The binder covers a β-sheet surface on its target, a DUF3316 domain-containing protein, where a nonpolar patch lies beside arginines, glutamines and acidic side chains. All structures here are computed, and every outcome reflects a prediction about the interface, not a measured affinity.

Target sequence: MHNLRPLNFSKKLTCSLNAILLTLTLTIVNQAVADETTIVTIPTMNDARVFAEFKDKMPAVVNYFTKSTEEDVIGFYQKEYGQALNQERKRGRLTLNFSQEKHDIRVVISQQNHLRQVDVIIENSTSK

Starting binder: NIEEEIKEKLKEIGLEEVTPETVSPIPYLIIRMLLTSEIYNGNLSPKDKEEVKEEVLEILEKYQ

In silico complex, binder last:
């Protein structure tokens, strides 16, 4: 006499999977719809420590710190926005100006101890 | 305290009336970014005080 009746039923697993999928779908859709306040994306260095940003209207602004060099920051934004229209240095601060079709972009790079402060200001282009 | 340093820098350039209560948030942030960059340089020469003051006033005129 042998008890070789192992139960091969896994029907409760099927019900659990359906419930989990339904719950996750509803949650994701709700959260995705609620967050549409940003009107522009401002790229930052990969090690950026963002101290402040306003991106829900123009001018859009970010202030961050990085360990990257001035040359690296210049190269990063020139890759993103094309060659700077001009560069200006005052009191050690370097300002780069860029233009895209609808936007004027200003990047300001300054020294802060062993970090570099980067300020990015994006505004709608002024047209005559 | 960065906010006290900003306040002291505004006093140094003759713009004590520029505060978070008197200026809209975005132009104030742009002014703060400018002044934070100047704190590293220490005290400003008389010529540099005038230049920084004019830069703050331009920010206010453009964005306030």
């Amino acid at each position: 006499m042998h008890n070789l009746r192992p139960l091969n039923f896994s029907k409760k697993l099927t019900c659990s999977l359906n419930a989990i999928l339904l719950t996750l779908t509803l949650t994701i859709v709700n959260q995705a719809v609620a967050d549409e306040t940003t009107i522009v994306t401002i790229p930052t260095m990969n090690d950026a420590r963002v101290f402040a940003e306003f991106k829900d209207k123009m001018p859009a602004v970010v202030n961050y710190f990085t360990k990257s060099t001035e040359e690296d920051v210049i190269g990063f934004y020139q890759k993103e926005y094309g060659q700077a229209l001009n560069q200006e240095r005052k009191r050690g601060r370097l300002t780069l100006n860029f233009s895209q079709e609808k936007h004027d972009i200003r990047v300001v790079i300054s020294q802060q101890n062993h970090l570099r402060q980067v300020d990015v200001i994006i505004e709608n282009s002024t047209s005559k | 305290n960065i906010e006290e340093e900003i306040k002291e820098k505004l006093k140094e350039i003759g713009l004590e009336e520029v505060t978070p209560e008197t200026v809209s948030p975005i132009p104030y942030l742009i002014i703060r970014m400018l002044l934070t960059s100047e704190i590293y340089n220490g005290n400003l020469s008389p010529k540099d005080k005038e230049e920084v003051k004019e830069e703050v006033l331009e920010i206010l005129e453009k964005y306030q």

The binder meets the sheet with helices 2 and 3. Every substitution is in the binder, and each mutant is compared with the baseline, the best design so far.

We begin with L34W, V52G and E55A. L34 on helix 2 rests against target R93, while on helix 3, V52 touches target R91 and E55 forms salt bridges with both arginines. The combination is predicted to be very harmful. No reliable complex emerges; added bulk, a helix-loosening glycine and lost charge could each contribute.

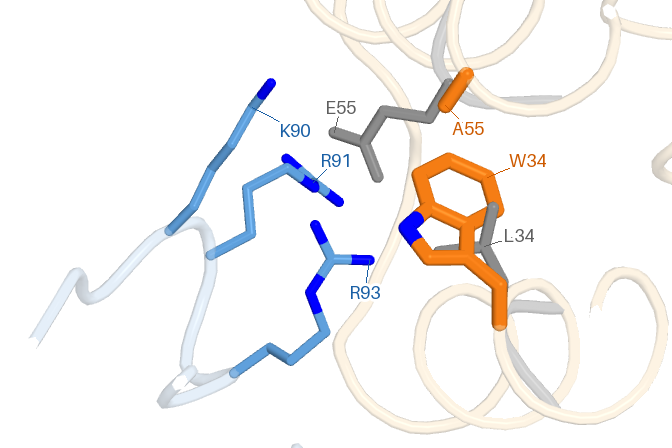
E55A and L34W near target K90, R91 and R93, with old side chains gray, new ones orange and target residues blue. Throughout, dashed lines are the polar contacts of just the one model drawn; the text counts only contacts that most of the models share.

Y40T replaces a helix 2 tyrosine lying across target Q111, Q112 and N113. It is predicted to be harmless, and the baseline stays. Threonine reaches only Q112, suggesting that the ring's other contacts add little.

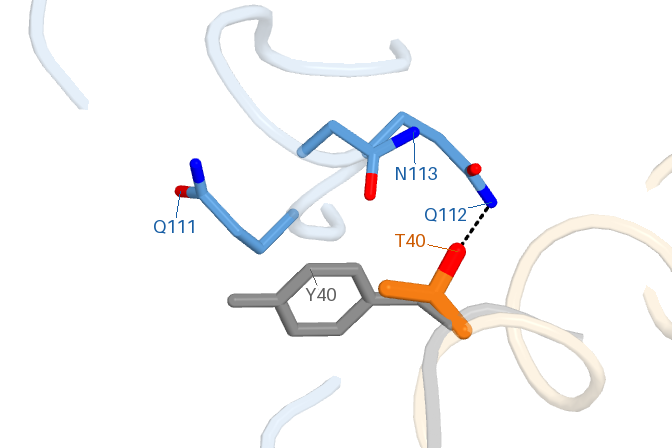
Y40T beside target Q111, Q112 and N113.

S37P changes a helix 2 serine that sits against target R93. The prediction is that this is very harmful. Proline touches target S110 and Q117 instead, and binder T36 loses its backbone hydrogen bond to target Q112. Lacking an amide hydrogen, proline probably distorts the helix.

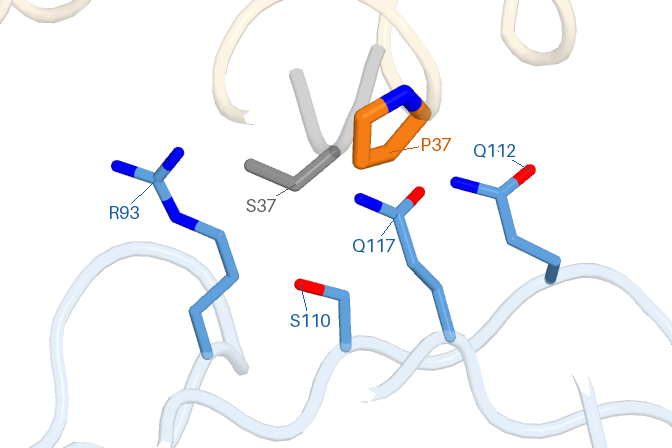
S37P among target R93, S110, Q112 and Q117.

The next mutant combines P25I, I26W and V52K. Early in helix 2, P25 and I26 cover target F54, with I26 also reaching target K57 and P59; V52 touches target R91. These are predicted to be very harmful together. The binder has no dependable placement, perhaps through crowding by tryptophan or repulsion between lysine and arginine.

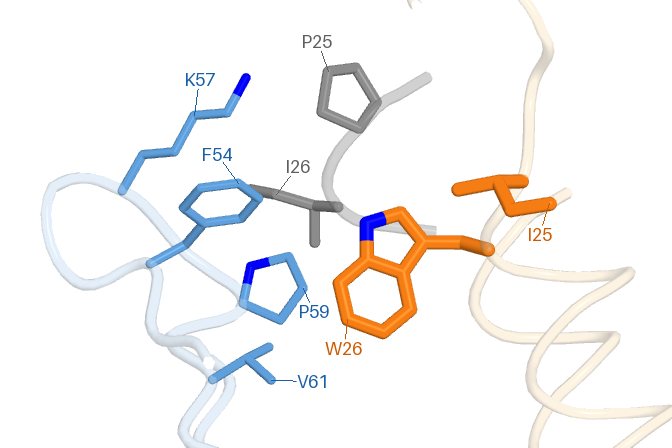
I26W and P25I laid onto the earlier pose, near target F54, K57 and P59.

S37W, Y40N and E51L alter the serine against target R93, the tyrosine over target Q111 to N113, and a helix 3 glutamate paired with target R91. The set is predicted to be very harmful. Without a credible complex, overcrowding at position 37 is only a guess.

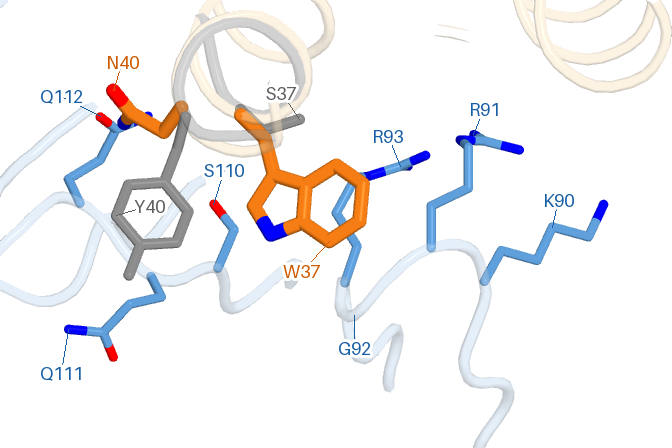
S37W and Y40N laid onto the earlier pose, near target R93, S110 and Q112.

Now consider Y40L, N41W and K62R. Y40 covers target Q111 to N113, N41 hydrogen-bonds to the backbone of target R91, and K62 on helix 3 pairs with target E123 near the positive R106. This mutant is predicted to be helpful and becomes the baseline. Neither L40 nor W41 holds a steady contact, while R62 keeps the salt bridge without approaching R106 as closely. Binder T36, E38 and I39 gain contacts with target Q117, R93 and Q111, respectively. Helix 2 may sit better, though no single substitution can take the credit.

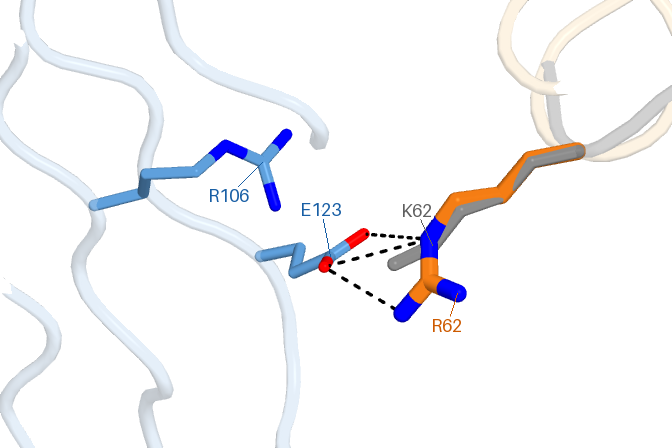
K62R beside target R106 and E123.

P25I, S37R and E38R come next. P25 now has no lasting contact, S37 hydrogen-bonds to target R93, and E38 forms salt bridges with target R91 and R93. Their joint effect is predicted to be very harmful. No convincing arrangement is found, plausibly because two new arginines face an already positive patch.

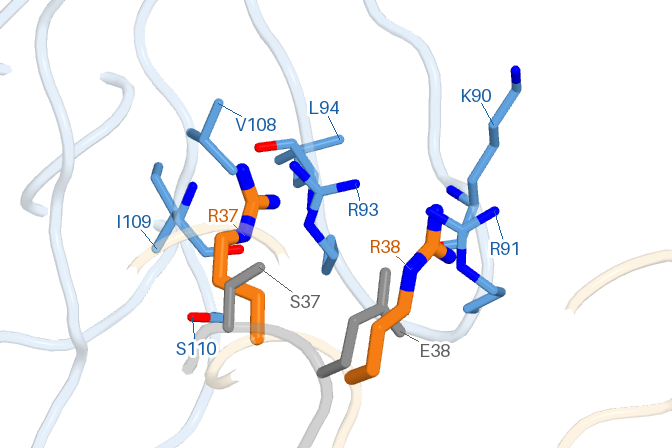
S37R and E38R laid onto the earlier pose, near target K90, R91 and R93.

E38D shortens the glutamate that spans target R91 and R93. It is predicted to be harmful. Aspartate pairs only with R91, and binder T36 loses its hydrogen bond to target Q112. Reach seems to matter as well as charge.

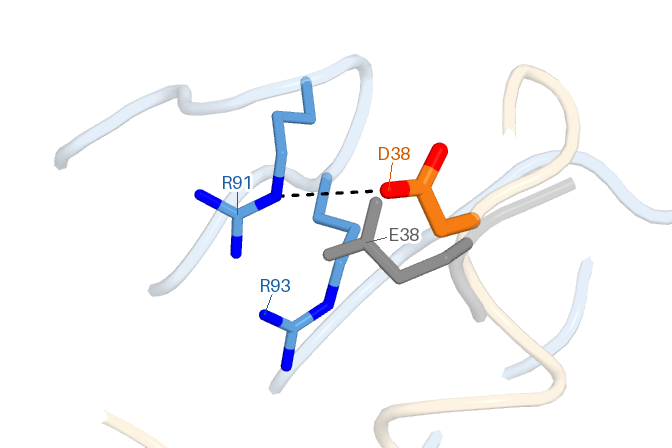
E38D beside target R91 and R93.

R62H replaces the arginine paired with target E123, a change predicted to be very harmful. Histidine hydrogen-bonds to E123, but the salt bridge goes, along with some distant packing. Its shorter, mostly neutral side chain probably anchors this end of helix 3 poorly.

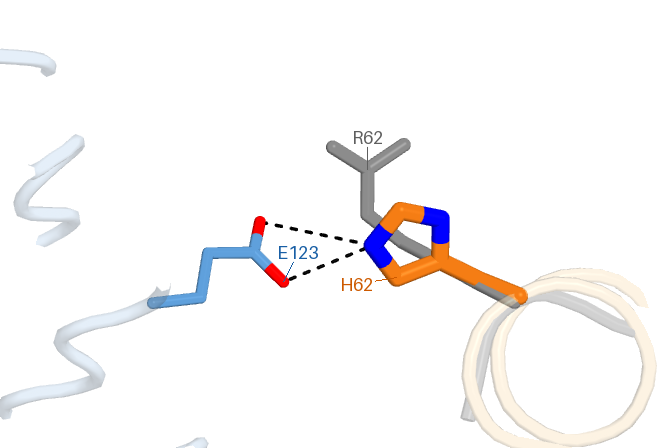
R62H beside target E123, with the old binder laid onto the new pose.

L34V trims a leucine that now only grazes target R91 and R93. This is predicted to be very harmful. Valine still brushes R93, so the contacts explain little; its lower preference for helices may matter.

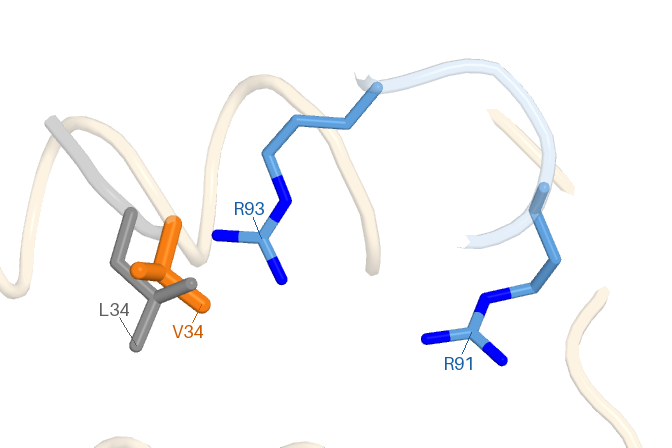
L34V near target R91 and R93.

L29I, E38Y and R62H span the interface: L29 on helix 2 lies against target A52 and V61, E38 pairs with target R91 and R93, and R62 with target E123. The trio is predicted to be very harmful. I29 moves to target F54, Y38 touches both arginines without salt bridges, and H62 scarcely reaches E123. Given its effect alone, R62H could be explanation enough.

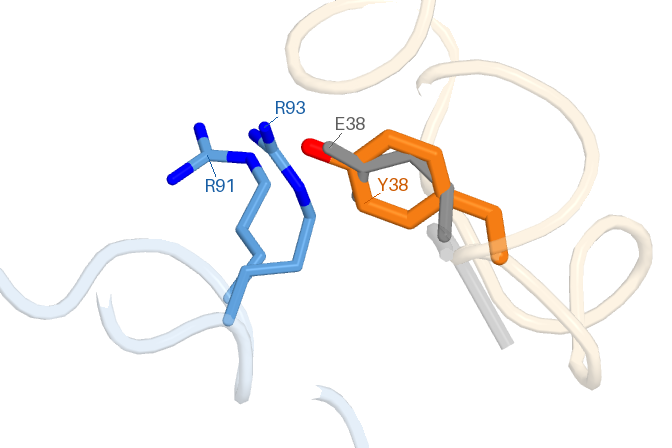
E38Y beside target R91 and R93.

Another mutant carries I30A, L44P and Y63P. I30 touches target V61 and I121, and the loop residue L44 meets target R91. Y63 lies on target P59 and hydrogen-bonds to target R106 and E123. Replacing all three is predicted to be very harmful. The binder's position becomes uncertain, possibly reflecting lost packing, lost hydrogen bonds or strain from the prolines.

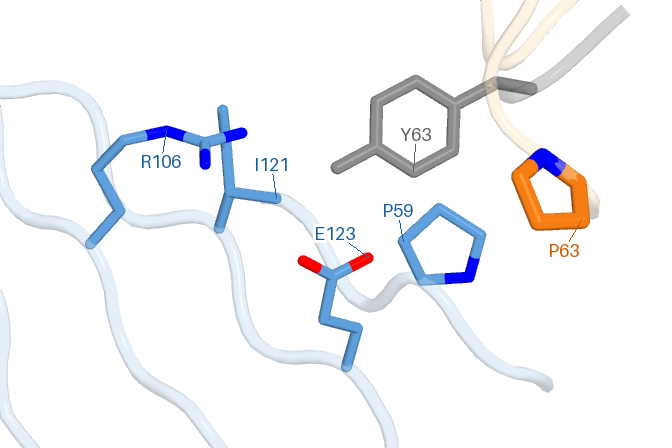
Y63P laid onto the earlier pose, near target P59, R106, I121 and E123.

S37T adds a methyl group to the serine hydrogen-bonded to target R93. Even this is predicted to be very harmful. Threonine presses on target R93 and S110 without that bond, and the binder shifts, separating its I39 from target Q111 and Q112. There appears to be little spare room here.

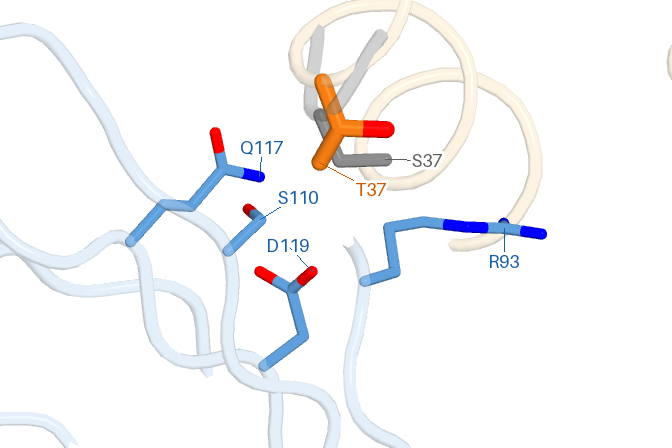
S37T near target R93 and S110, with the old binder laid onto the new pose.

Take L29I, S37Q and D48E together. L29 contacts target A52 and V61, S37 bonds to target R93, and D48 on helix 3 touches target R91. The result is predicted to be very harmful. Q37 hydrogen-bonds with target V108, S110, Q117 and D119, I29 moves to target F54, and E48 hardly meets R91. New hydrogen bonds may not repay the cost of burying polar groups, although glutamine's effect is not isolated.

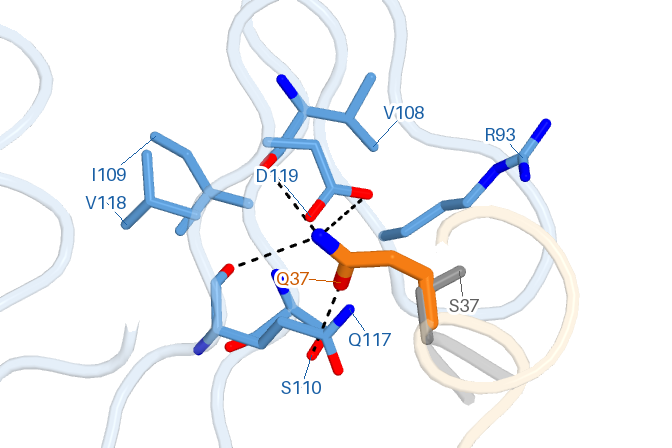
S37Q among target R93, V108, S110, Q117 and D119.

I30M, W41N and R62K change the isoleucine on target V61 and I121, a tryptophan with no steady partner, and the arginine paired with target E123. They are predicted to be harmful. M30 touches target P59 instead, N41 and K62 resume their starting contacts, and binder E38 and I39 lose the packing they had gained. The reversions may undo part of the earlier benefit.

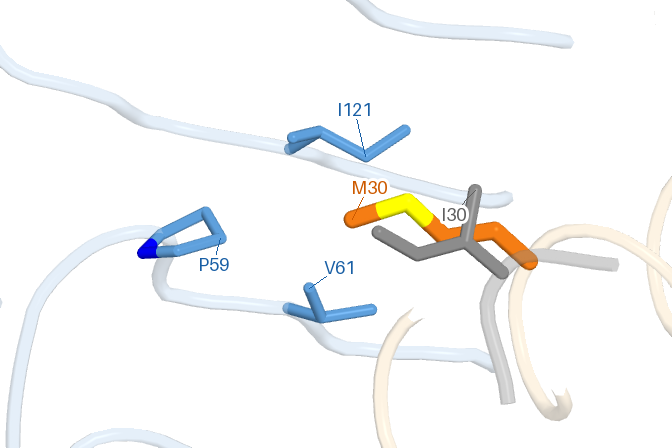
I30M near target P59, V61 and I121.

I26T, M33E and I39V all fall on helix 2. I26 covers target F54, K57 and P59; M33 lies across target V61, N63, D119 and I121; and I39 meets target Q111 and Q112. This combination is predicted to be very harmful. No trustworthy complex results, and placing an acid beside target D119 is one possible cause.

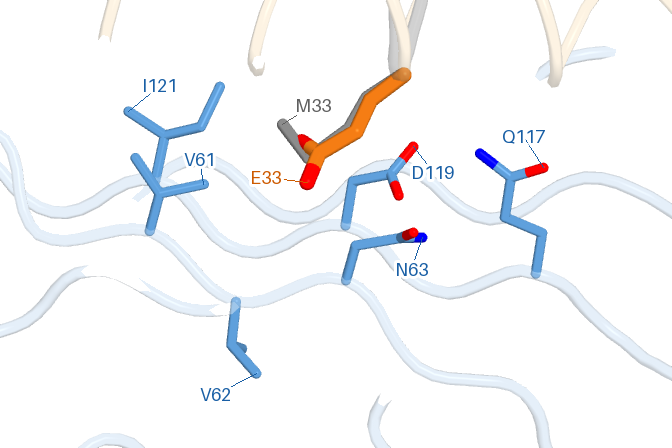
M33E laid onto the earlier pose, near target V61, N63, D119 and I121.

M33S shrinks that same methionine, whose backbone also hydrogen-bonds to target Q117. The substitution is predicted to be helpful and joins the baseline. Serine hydrogen-bonds to target Q117 and D119, and its backbone gains a bond to target R93. The binder shifts away from target V61, bringing its P25 onto target F54 and its L29 onto target F51 and N63. A small hydroxyl group probably suits these polar neighbors better than methionine or glutamate does.

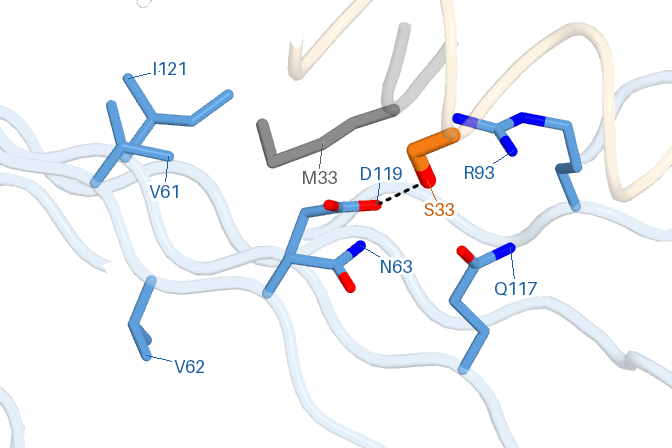
M33S among target V61, N63, R93, Q117 and D119.

E51K reverses the charge of a glutamate paired with target R91, and is predicted to be harmful. Lysine makes only glancing contact with the arginine, so the lost attraction is the likely cost.

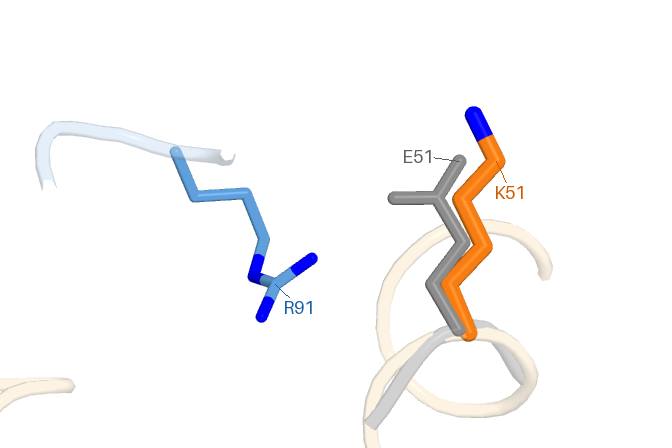
E51K beside target R91.

In the mutant with L29V, R32I and E38D, the original L29 covers target F51, A52, F54 and N63, R32 rests on target F51, and E38 pairs with target R91. The changes are predicted to be very harmful. V29 keeps only target A52 and F54, I32 skims target F51, and D38 turns to target Q111 to N113. Binder Y63 also loses target E123. The shorter side chains probably cannot hold the same arrangement.

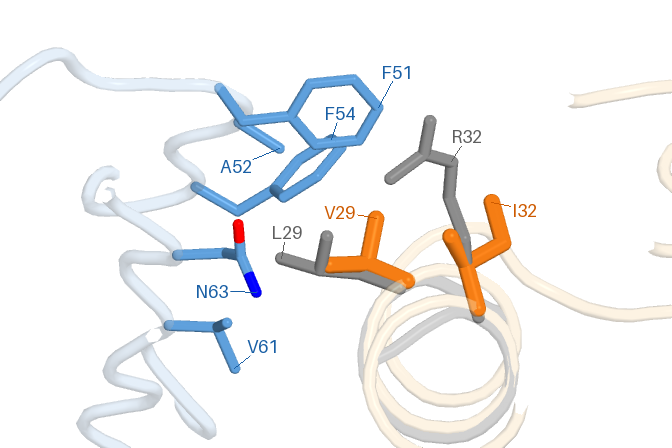
L29V and R32I near target F51, A52 and F54, with the old binder laid onto the new pose.

The best design carries M33S, Y40L, N41W and K62R. It is predicted to be far better than the start, with a confidently modelled interface.

Final binder: NIEEEIKEKLKEIGLEEVTPETVSPIPYLIIRSLLTSEILWGNLSPKDKEEVKEEVLEILERYQ

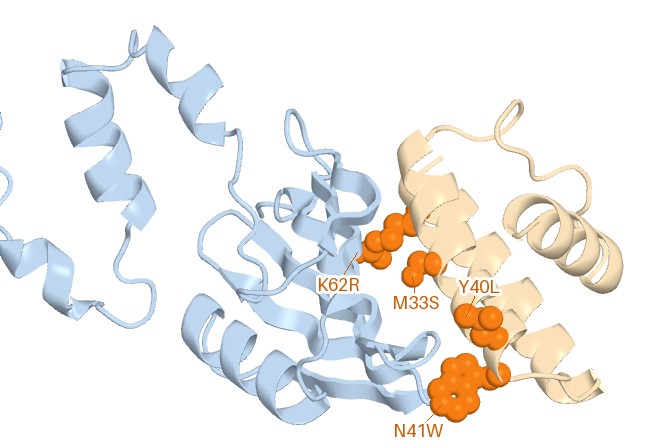
The final complex, with the target pale blue, the binder pale orange and side chains that differ from the start as orange spheres.

The predictions favor a binder that matches each region's chemistry. Nonpolar P25, I26, L29 and I30 cover the target patch around F51, F54, P59 and I121. In the polar center, serine is preferred at binder positions 33 and 37, near target R93, Q117 and D119, and leucine is preferred to valine at 34. Glutamates at 38, 51 and 55 surround target R91, with the clearest evidence for length at 38 and charge at 51. At the end of helix 3, a long positive side chain at 62 pairs with target E123, although target R106 is again close in the final model, and Y63 hydrogen-bonds to both. Position 40 tolerates smaller residues. The predictions argue against enlarging position 37, facing the target's R91 with positive charge, or introducing proline into the contact helices.